# Shaping a minibinder against NmtR

Our target is NmtR, a metal-sensing transcriptional regulator of the helix-turn-helix family. The site we are looking at spans a helical surface and neighbouring strands joined by a loop, with several arginines around a hydrophobic foothold. Every structure here is computed, and every statement about binding is inferred from those predictions, with nothing measured.

Here is the target: MGHGVEGRNRPSAPLDSQAAAQVASTLQALATPSRLMILTQLRNGPLPVTDLAEAIGMEQSAVSHQLRVLRNLGLVVGDRAGRSIVYSLYDTHVAQLLDEAIYHSEHLHLGLSDRHPSAG

And here is our 76-residue starting binder: SAIEDEIFELYDEMTEKFGSEVGLILMELYQLVEAGQMTPEEFLENLTEEERAEFEALGGEFEEALERFIELLEAQ

Structure prediction before any mutation:
Amino acid sequence: MGHGVEGRNRPSAPLDSQAAAQVASTLQALATPSRLMILTQLRNGPLPVTDLAEAIGMEQSAVSHQLRVLRNLGLVVGDRAGRSIVYSLYDTHVAQLLDEAIYHSEHLHLGLSDRHPSAG
Amino acid sequence: SAIEDEIFELYDEMTEKFGSEVGLILMELYQLVEAGQMTPEEFLENLTEEERAEFEALGGEFEEALERFIELLEAQ
């Protein structure tokens, strides 16, 4: 039958409307500088709101609000630690997505796109 | 403190009864009020749409417990 060979590392099919909306929602969550700052701090390990706020220079209430939005969107998780909450990235896929976005941005800054990739 | 202990006793009861996601939201409320960053009223005005819908769906028993939780926070 038409069953493909296992071994592909990428999603194999174009998205339907519902799946596209779901992926778009994830990408839209990343389109905010303050959210990116929070998420990339969590790339270094789990942190409570107080440490996140200090690290990025934001007020705790603003960070808390963004974390609640990000948690609802499946980008972070919160776990109770005594009388506090420690936040971390939802999974390694979120971490990889952040890394690739940063790498691409840095590539554009450093290289201005490779205008001469073919030495020909 | 005795009030802080009472807050967390109620927190534990509400988390068990209404779920761990409610518990996380209550802990955020506690932390922000304790830090002087928000009043409870301000926090509730800044709930996400999904959080607000969830709270409304939990009904009057939750609303009574939440009012008691906030009363304890304000007494602290």

The binder's first helix faces target Arg80 and Arg83. Its second lies across target Ile85 and reaches Arg68 and Arg71, while the third and fourth helices also meet Arg68. We compare each candidate with the baseline, the best design so far.

## 1. Met27 to Phe and Gln31 to Phe

From what the model says, these two edits in the second helix likely diminish binding greatly. In the baseline, Met27 rests against target Arg80, Arg83, Ser84 and Ile85, and Gln31 hydrogen-bonds to Ser84. The candidate has no reliable pose. Two rigid rings may crowd this surface, though we cannot separate their effects.

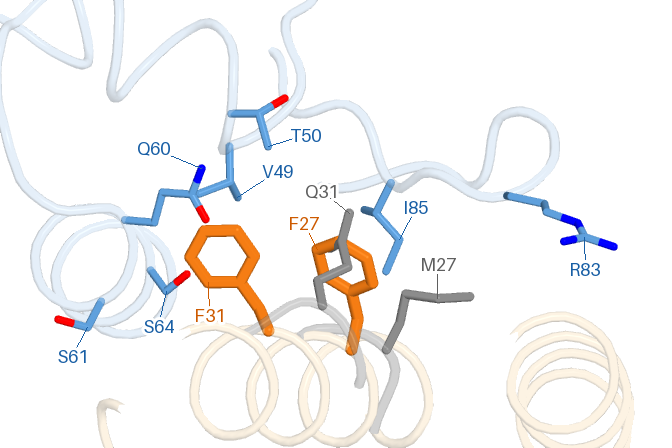
Met27 to Phe and Gln31 to Phe near target Ser64, Arg83 and Ile85, with old side chains gray, new ones orange and target residues blue. The close-ups each come from a single predicted structure, whose polar contacts are dashed; the text goes by what most predictions agree on, which may be fewer bonds.

## 2. Glu21 to Gln and Gln31 to Glu

With this pair of second-helix edits, the candidate roughly matches the baseline in predicted binding. Position 21 gives up its salt bridge to target Arg71. Glu31 keeps the hydrogen bond to Ser84 and adds one to the backbone of Ile85. A loss and a gain may be cancelling, and we keep the baseline.

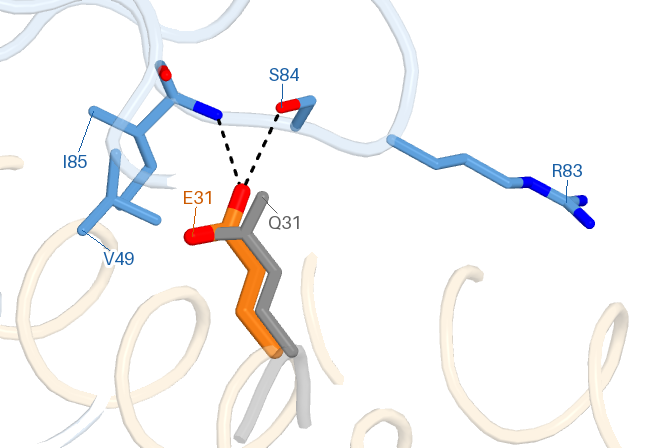
Gln31 to Glu, with target Val49, Arg83, Ser84 and Ile85.

## 3. Glu4 to Val and Glu51 to Arg

Under these edits, in the first and fourth helices, predicted affinity moves sharply downward. Glu4 forms a salt bridge with target Arg83, and Glu51 forms one with Arg68. Neither replacement can do that, and Arg51 would bring like charges together. That may be why no dependable pose emerges.

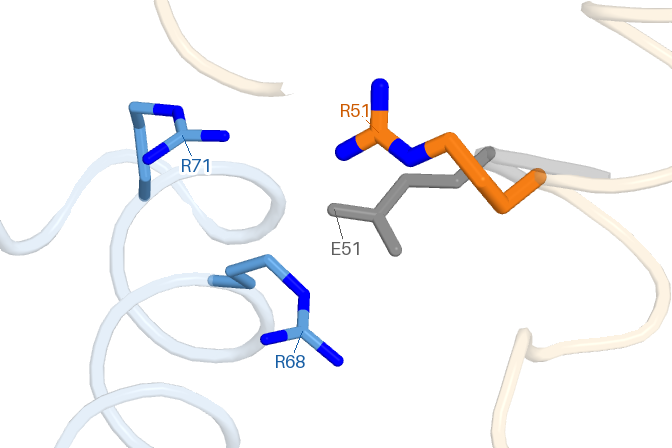
Glu51 to Arg, laid onto the earlier design's pose, with target Arg68 and Arg71.

## 4. Met27 to Tyr

Met27 to Tyr is a predicted loss for binding, and the model cannot place the binder with confidence. Methionine can bend to fit between target Arg80 and Ile85. Tyrosine is broad and stiff, so with this edit on its own we have reason to suspect that a ring fits poorly here.

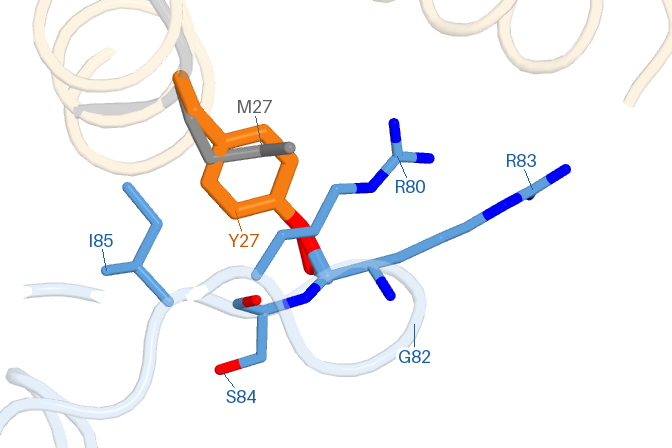
Met27 to Tyr, with target Arg80, Arg83, Ser84 and Ile85.

## 5. Leu24 to Trp and Met27 to Ser

The model says this second-helix pair likely weakens binding severely. Leu24 lies against target Arg71, Gly78 and Ile85, sharing that isoleucine with Met27. The new pose is uncertain, but we can imagine tryptophan overfilling one spot while serine leaves the other bare.

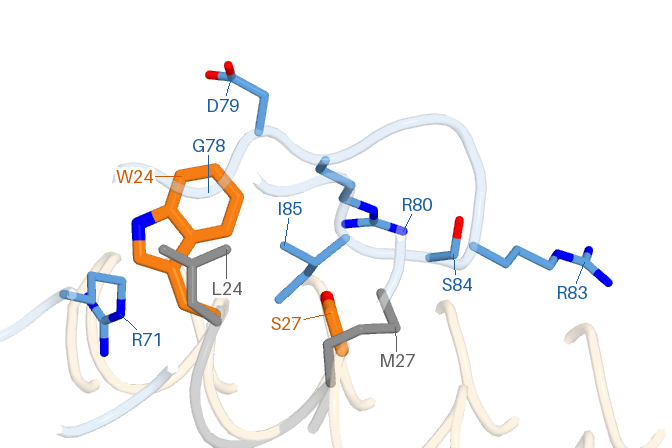
Leu24 to Trp and Met27 to Ser, with target Arg71, Gly78, Arg80 and Ile85.

## 6. Glu54 to Met

With Glu54 to Met, in the fourth helix, the candidate outperforms the baseline in the prediction. Neither side chain makes a steady contact with the target, so the interface does not explain this result. An effect on the binder's own fold is possible. We carry Met54 forward.

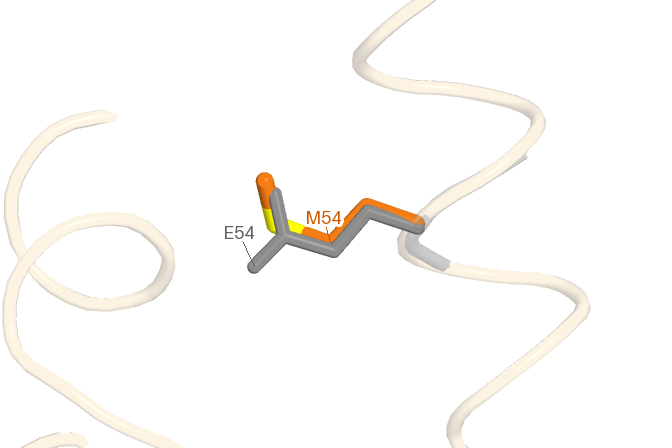
Glu54 to Met, with no target residue close enough to be drawn.

## 7. Met27 to Gln

Under Met27 to Gln, modelled affinity falls steeply. Yet glutamine keeps methionine's contacts with target Arg80, Arg83, Ser84 and Ile85, and adds hydrogen bonds to the backbone of Gly82 and Ser84. Why would that hurt? Perhaps the new bonds cannot repay the cost of pulling an amide out of water and into a spot suited to a hydrophobic group.

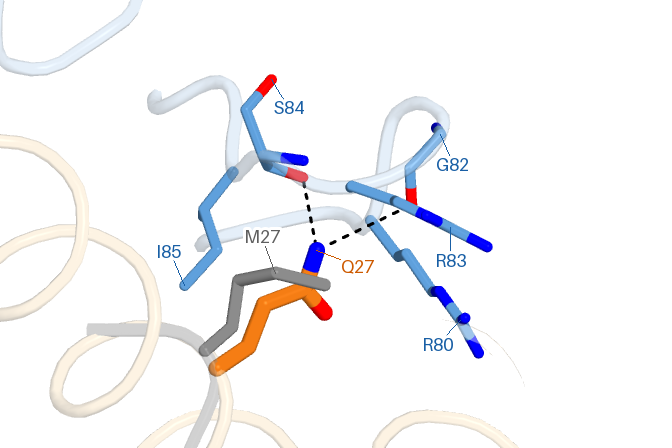
Met27 to Gln, with target Arg80, Gly82, Arg83, Ser84 and Ile85.

## 8. Glu4 to Gln and Glu51 to Phe

These edits are a large predicted loss for binding. Gln4 only grazes target Arg83, and Phe51 still leans on Arg68, but both salt bridges are gone. Binder Glu28 also loses touch with target Ile85, and Glu50 with Asn72. As in candidate 3, the charge of at least one replaced glutamate seems to matter.

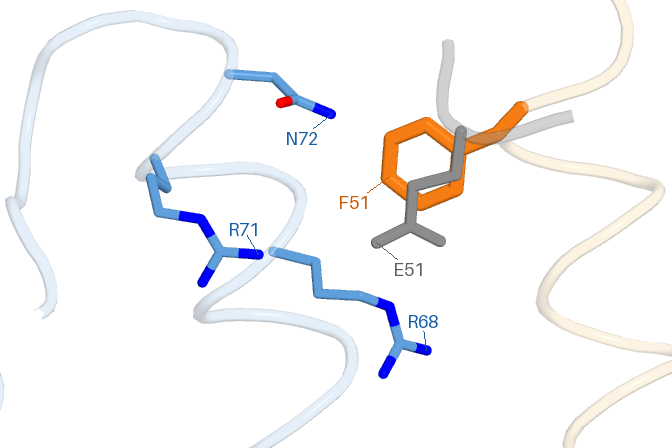
Glu51 to Phe, with target Arg68, Arg71 and Asn72.

## 9. Met27 to Leu and Ala35 to Ser

From what the model says, these second-helix edits likely enhance binding. Leu27 holds target Arg80 and Ile85, though it loses methionine's contacts with Arg83 and Ser84. Ser35, like alanine, just brushes Gln60, and binder Asn46 picks up a backbone hydrogen bond to target His65. Compact, hydrophobic leucine may fit well, but the credit belongs to the pair. Both enter the baseline.

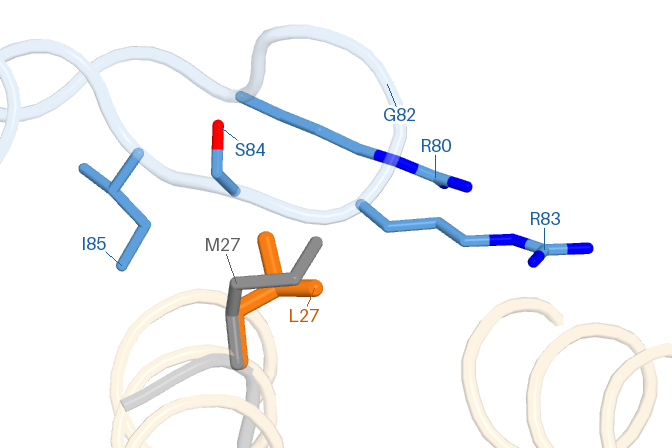
Met27 to Leu, with target Arg80, Arg83, Ser84 and Ile85.

## 10. Glu21 to Lys

With Glu21 to Lys, the candidate is predicted to underperform the baseline. The salt bridge to target Arg71 disappears, and lysine finds no lasting partner. Remember that neutral glutamine was tolerated here, albeit alongside another edit. A positive charge near the arginine may cost more than simply losing the bridge.

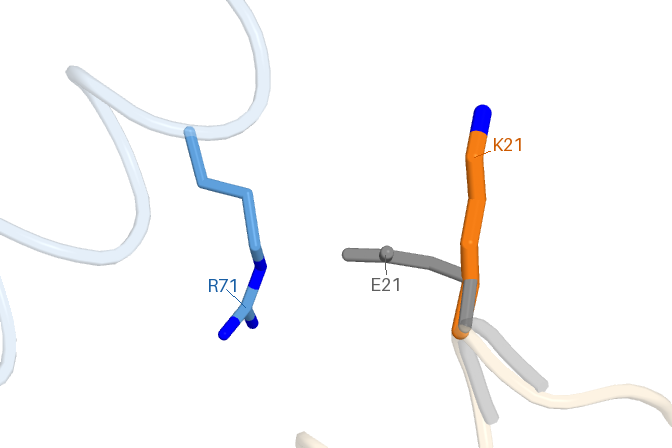
Glu21 to Lys, with target Arg71.

## 11. Tyr11 to Gln and Leu27 to Glu

Under these edits, in the first and second helices, computed affinity moves downward. Both positions still touch target Arg80, and Glu27 still touches Ile85, but it forms no salt bridge with the nearby arginines. Binder Glu4 also loses its bridge to Arg83. An unpaired charge against isoleucine is a plausible cost, although Gln11 may contribute.

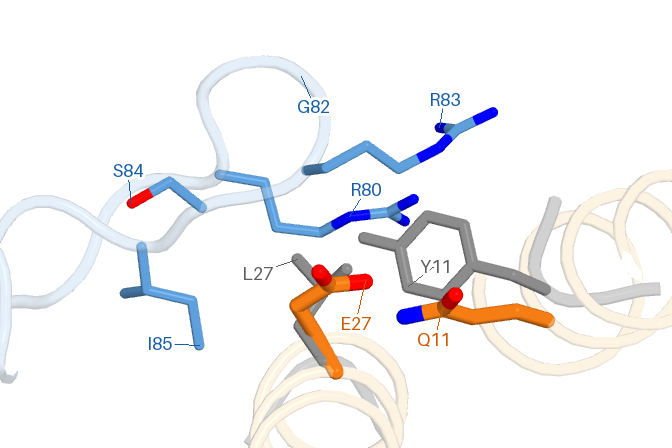
Tyr11 to Gln and Leu27 to Glu, with target Arg80, Arg83 and Ile85.

## 12. Tyr30 to Val

Tyr30 to Val, in the second helix, is a heavy predicted loss for binding. Tyrosine only skims target Arg83, valine makes no steady contact, and neighbouring Gln31 stops packing against target Ser84. That hardly explains so large a drop. Perhaps the ring supports the binder's fold, or valine, a poor helix former, unsettles it.

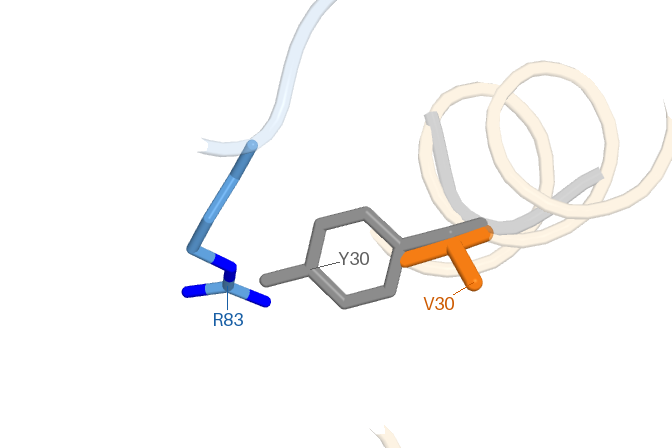
Tyr30 to Val, with target Arg83.

## 13. Glu21 to Trp and Leu24 to Phe

According to the model, this second-helix pair likely reduces binding drastically, and no trustworthy pose remains. Tryptophan cannot replace the salt bridge to target Arg71. Phenylalanine adds bulk where leucine lies close to Gly78 and Ile85. Either could be responsible.

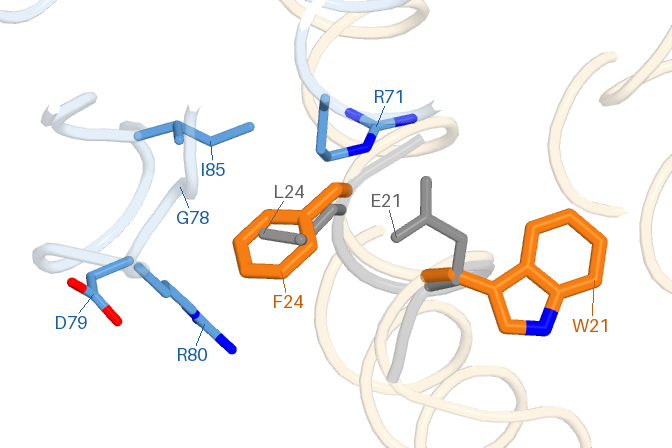
Glu21 to Trp and Leu24 to Phe, with target Arg71, Gly78 and Ile85.

## 14. Phe43 to His and Leu47 to Val

With these edits, in the third helix and the following loop, predicted binding falls far short of the baseline. Phe43 packs against target Arg68, whereas histidine only grazes it and Ser64. Position 47 stays at the fringe either way. Binder Leu32 loses target Ser61, although Gln31 gains a hydrogen bond to the Ile85 backbone. Smaller side chains may leave Arg68 less well supported.

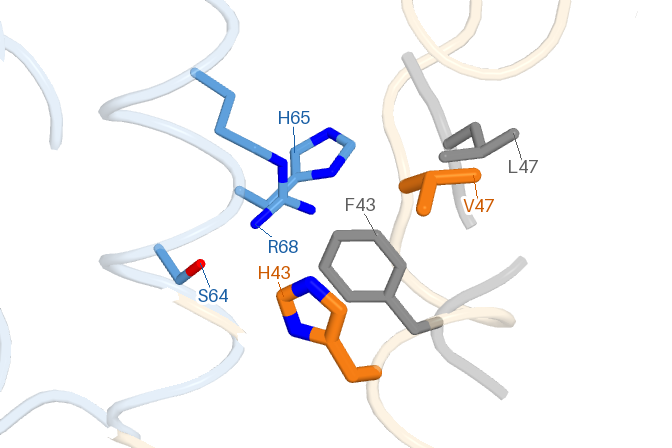
Phe43 to His and Leu47 to Val, with target Ser64, His65 and Arg68.

## 15. Leu24 to Pro and Leu27 to Phe

Under these edits, expected affinity drops a long way, and the binder's placement becomes uncertain. We have replaced both leucines that cover target Ile85. Proline tends to break a helix, and phenylalanine puts a ring back at position 27, so both are reasonable suspects.

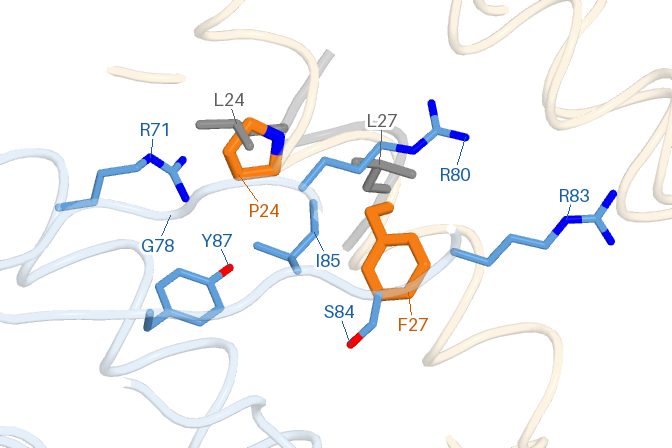
Leu24 to Pro and Leu27 to Phe, with target Arg71, Gly78, Arg80 and Ile85.

## 16. Leu24 to Phe and Glu50 to Ile

This pair, in the second and fourth helices, is a major predicted loss for binding. Phe24 keeps leucine's partners, target Arg71, Gly78 and Ile85, and Ile50 still touches Asn72. But binder Glu28 loses its salt bridge to Arg71. The larger ring may disturb that arginine, though we cannot rule out a role for Ile50.

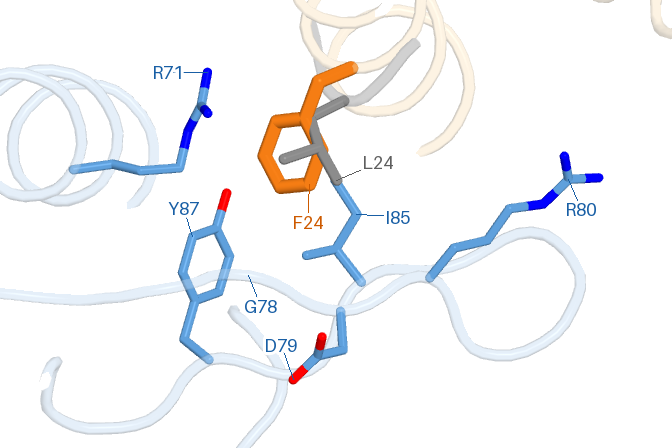
Leu24 to Phe, with target Arg71, Gly78, Ile85 and Tyr87.

## 17. Leu27 to Arg

From what the model says, Leu27 to Arg likely diminishes binding greatly. Leucine's contacts with target Arg80 and Ile85 give way to a pose we cannot rely on. A long, positively charged side chain is probably a poor match for a hydrophobic spot already flanked by arginines.

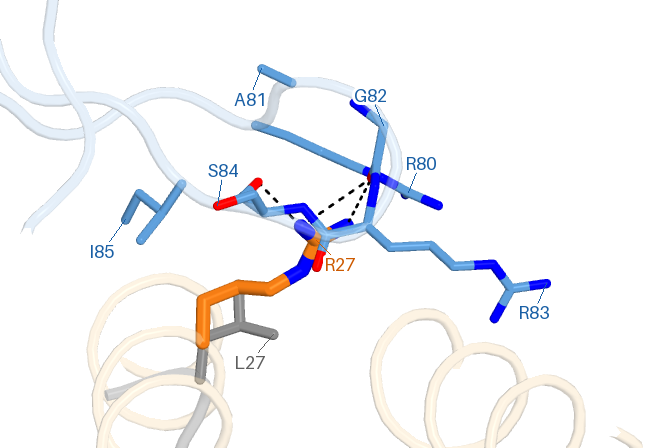
Leu27 to Arg, with target Arg80, Arg83 and Ile85.

## 18. Tyr11 to Ile and Ser20 to Lys

With these edits, in the first and second helices, the candidate beats the baseline in predicted binding. Ile11 retains only a glancing contact with target Arg80. But where Ser20 has no steady partner, Lys20 forms a salt bridge with Asp79 and a hydrogen bond to the backbone of Gly78. That new anchor is a plausible reason, though neither edit is tested alone. We keep both.

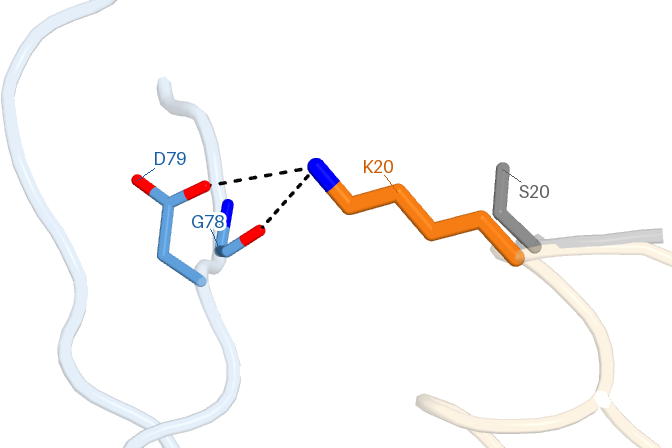
Ser20 to Lys, with target Gly78 and Asp79.

## What the target wants

Candidate 18 is our best design, with a confidently modelled interface and far better predicted binding than the start. It carries Tyr11 to Ile, Ser20 to Lys, Met27 to Leu, Ala35 to Ser and Glu54 to Met.

Here is its sequence: SAIEDEIFELIDEMTEKFGKEVGLILLELYQLVESGQMTPEEFLENLTEEERAMFEALGGEFEEALERFIELLEAQ

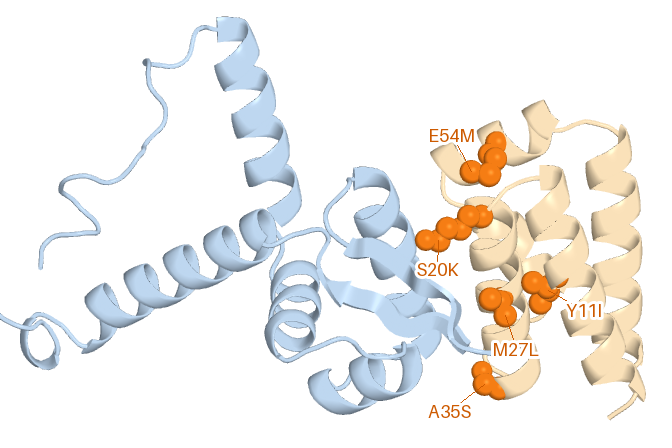
The whole final complex, with the target pale blue, the binder pale orange and side chains that differ from the start as orange spheres.

So what do the predictions favor? At the centre, they favor medium-sized hydrophobic side chains, with binder Leu24 and Leu27 covering target Ile85. Further along, binder Phe43 supports target Arg68, and Leu32 lies against Gln60, Ser61 and Ser64.

Around that centre, they favor acids facing the target's arginines. Binder Glu4 and Asp5 meet Arg83, Asp12 meets Arg80, Glu21 and Glu28 meet Arg71, and Glu28 and Glu51 meet Arg68. Glu28 also hydrogen-bonds to target Tyr87. Positive charge appears welcome at binder position 20, where it reaches target Asp79. Tyr30 and Met54 are worth keeping too, although their contacts do not tell us why.

Finally, the predictions argue against rings at binder positions 24 and 27, proline at 24, polar or charged groups at 27, and positive charge at 21 or 51. Several of those warnings rest on paired edits. Throughout, a side chain that suits its surroundings seems to matter more than one that simply adds contacts.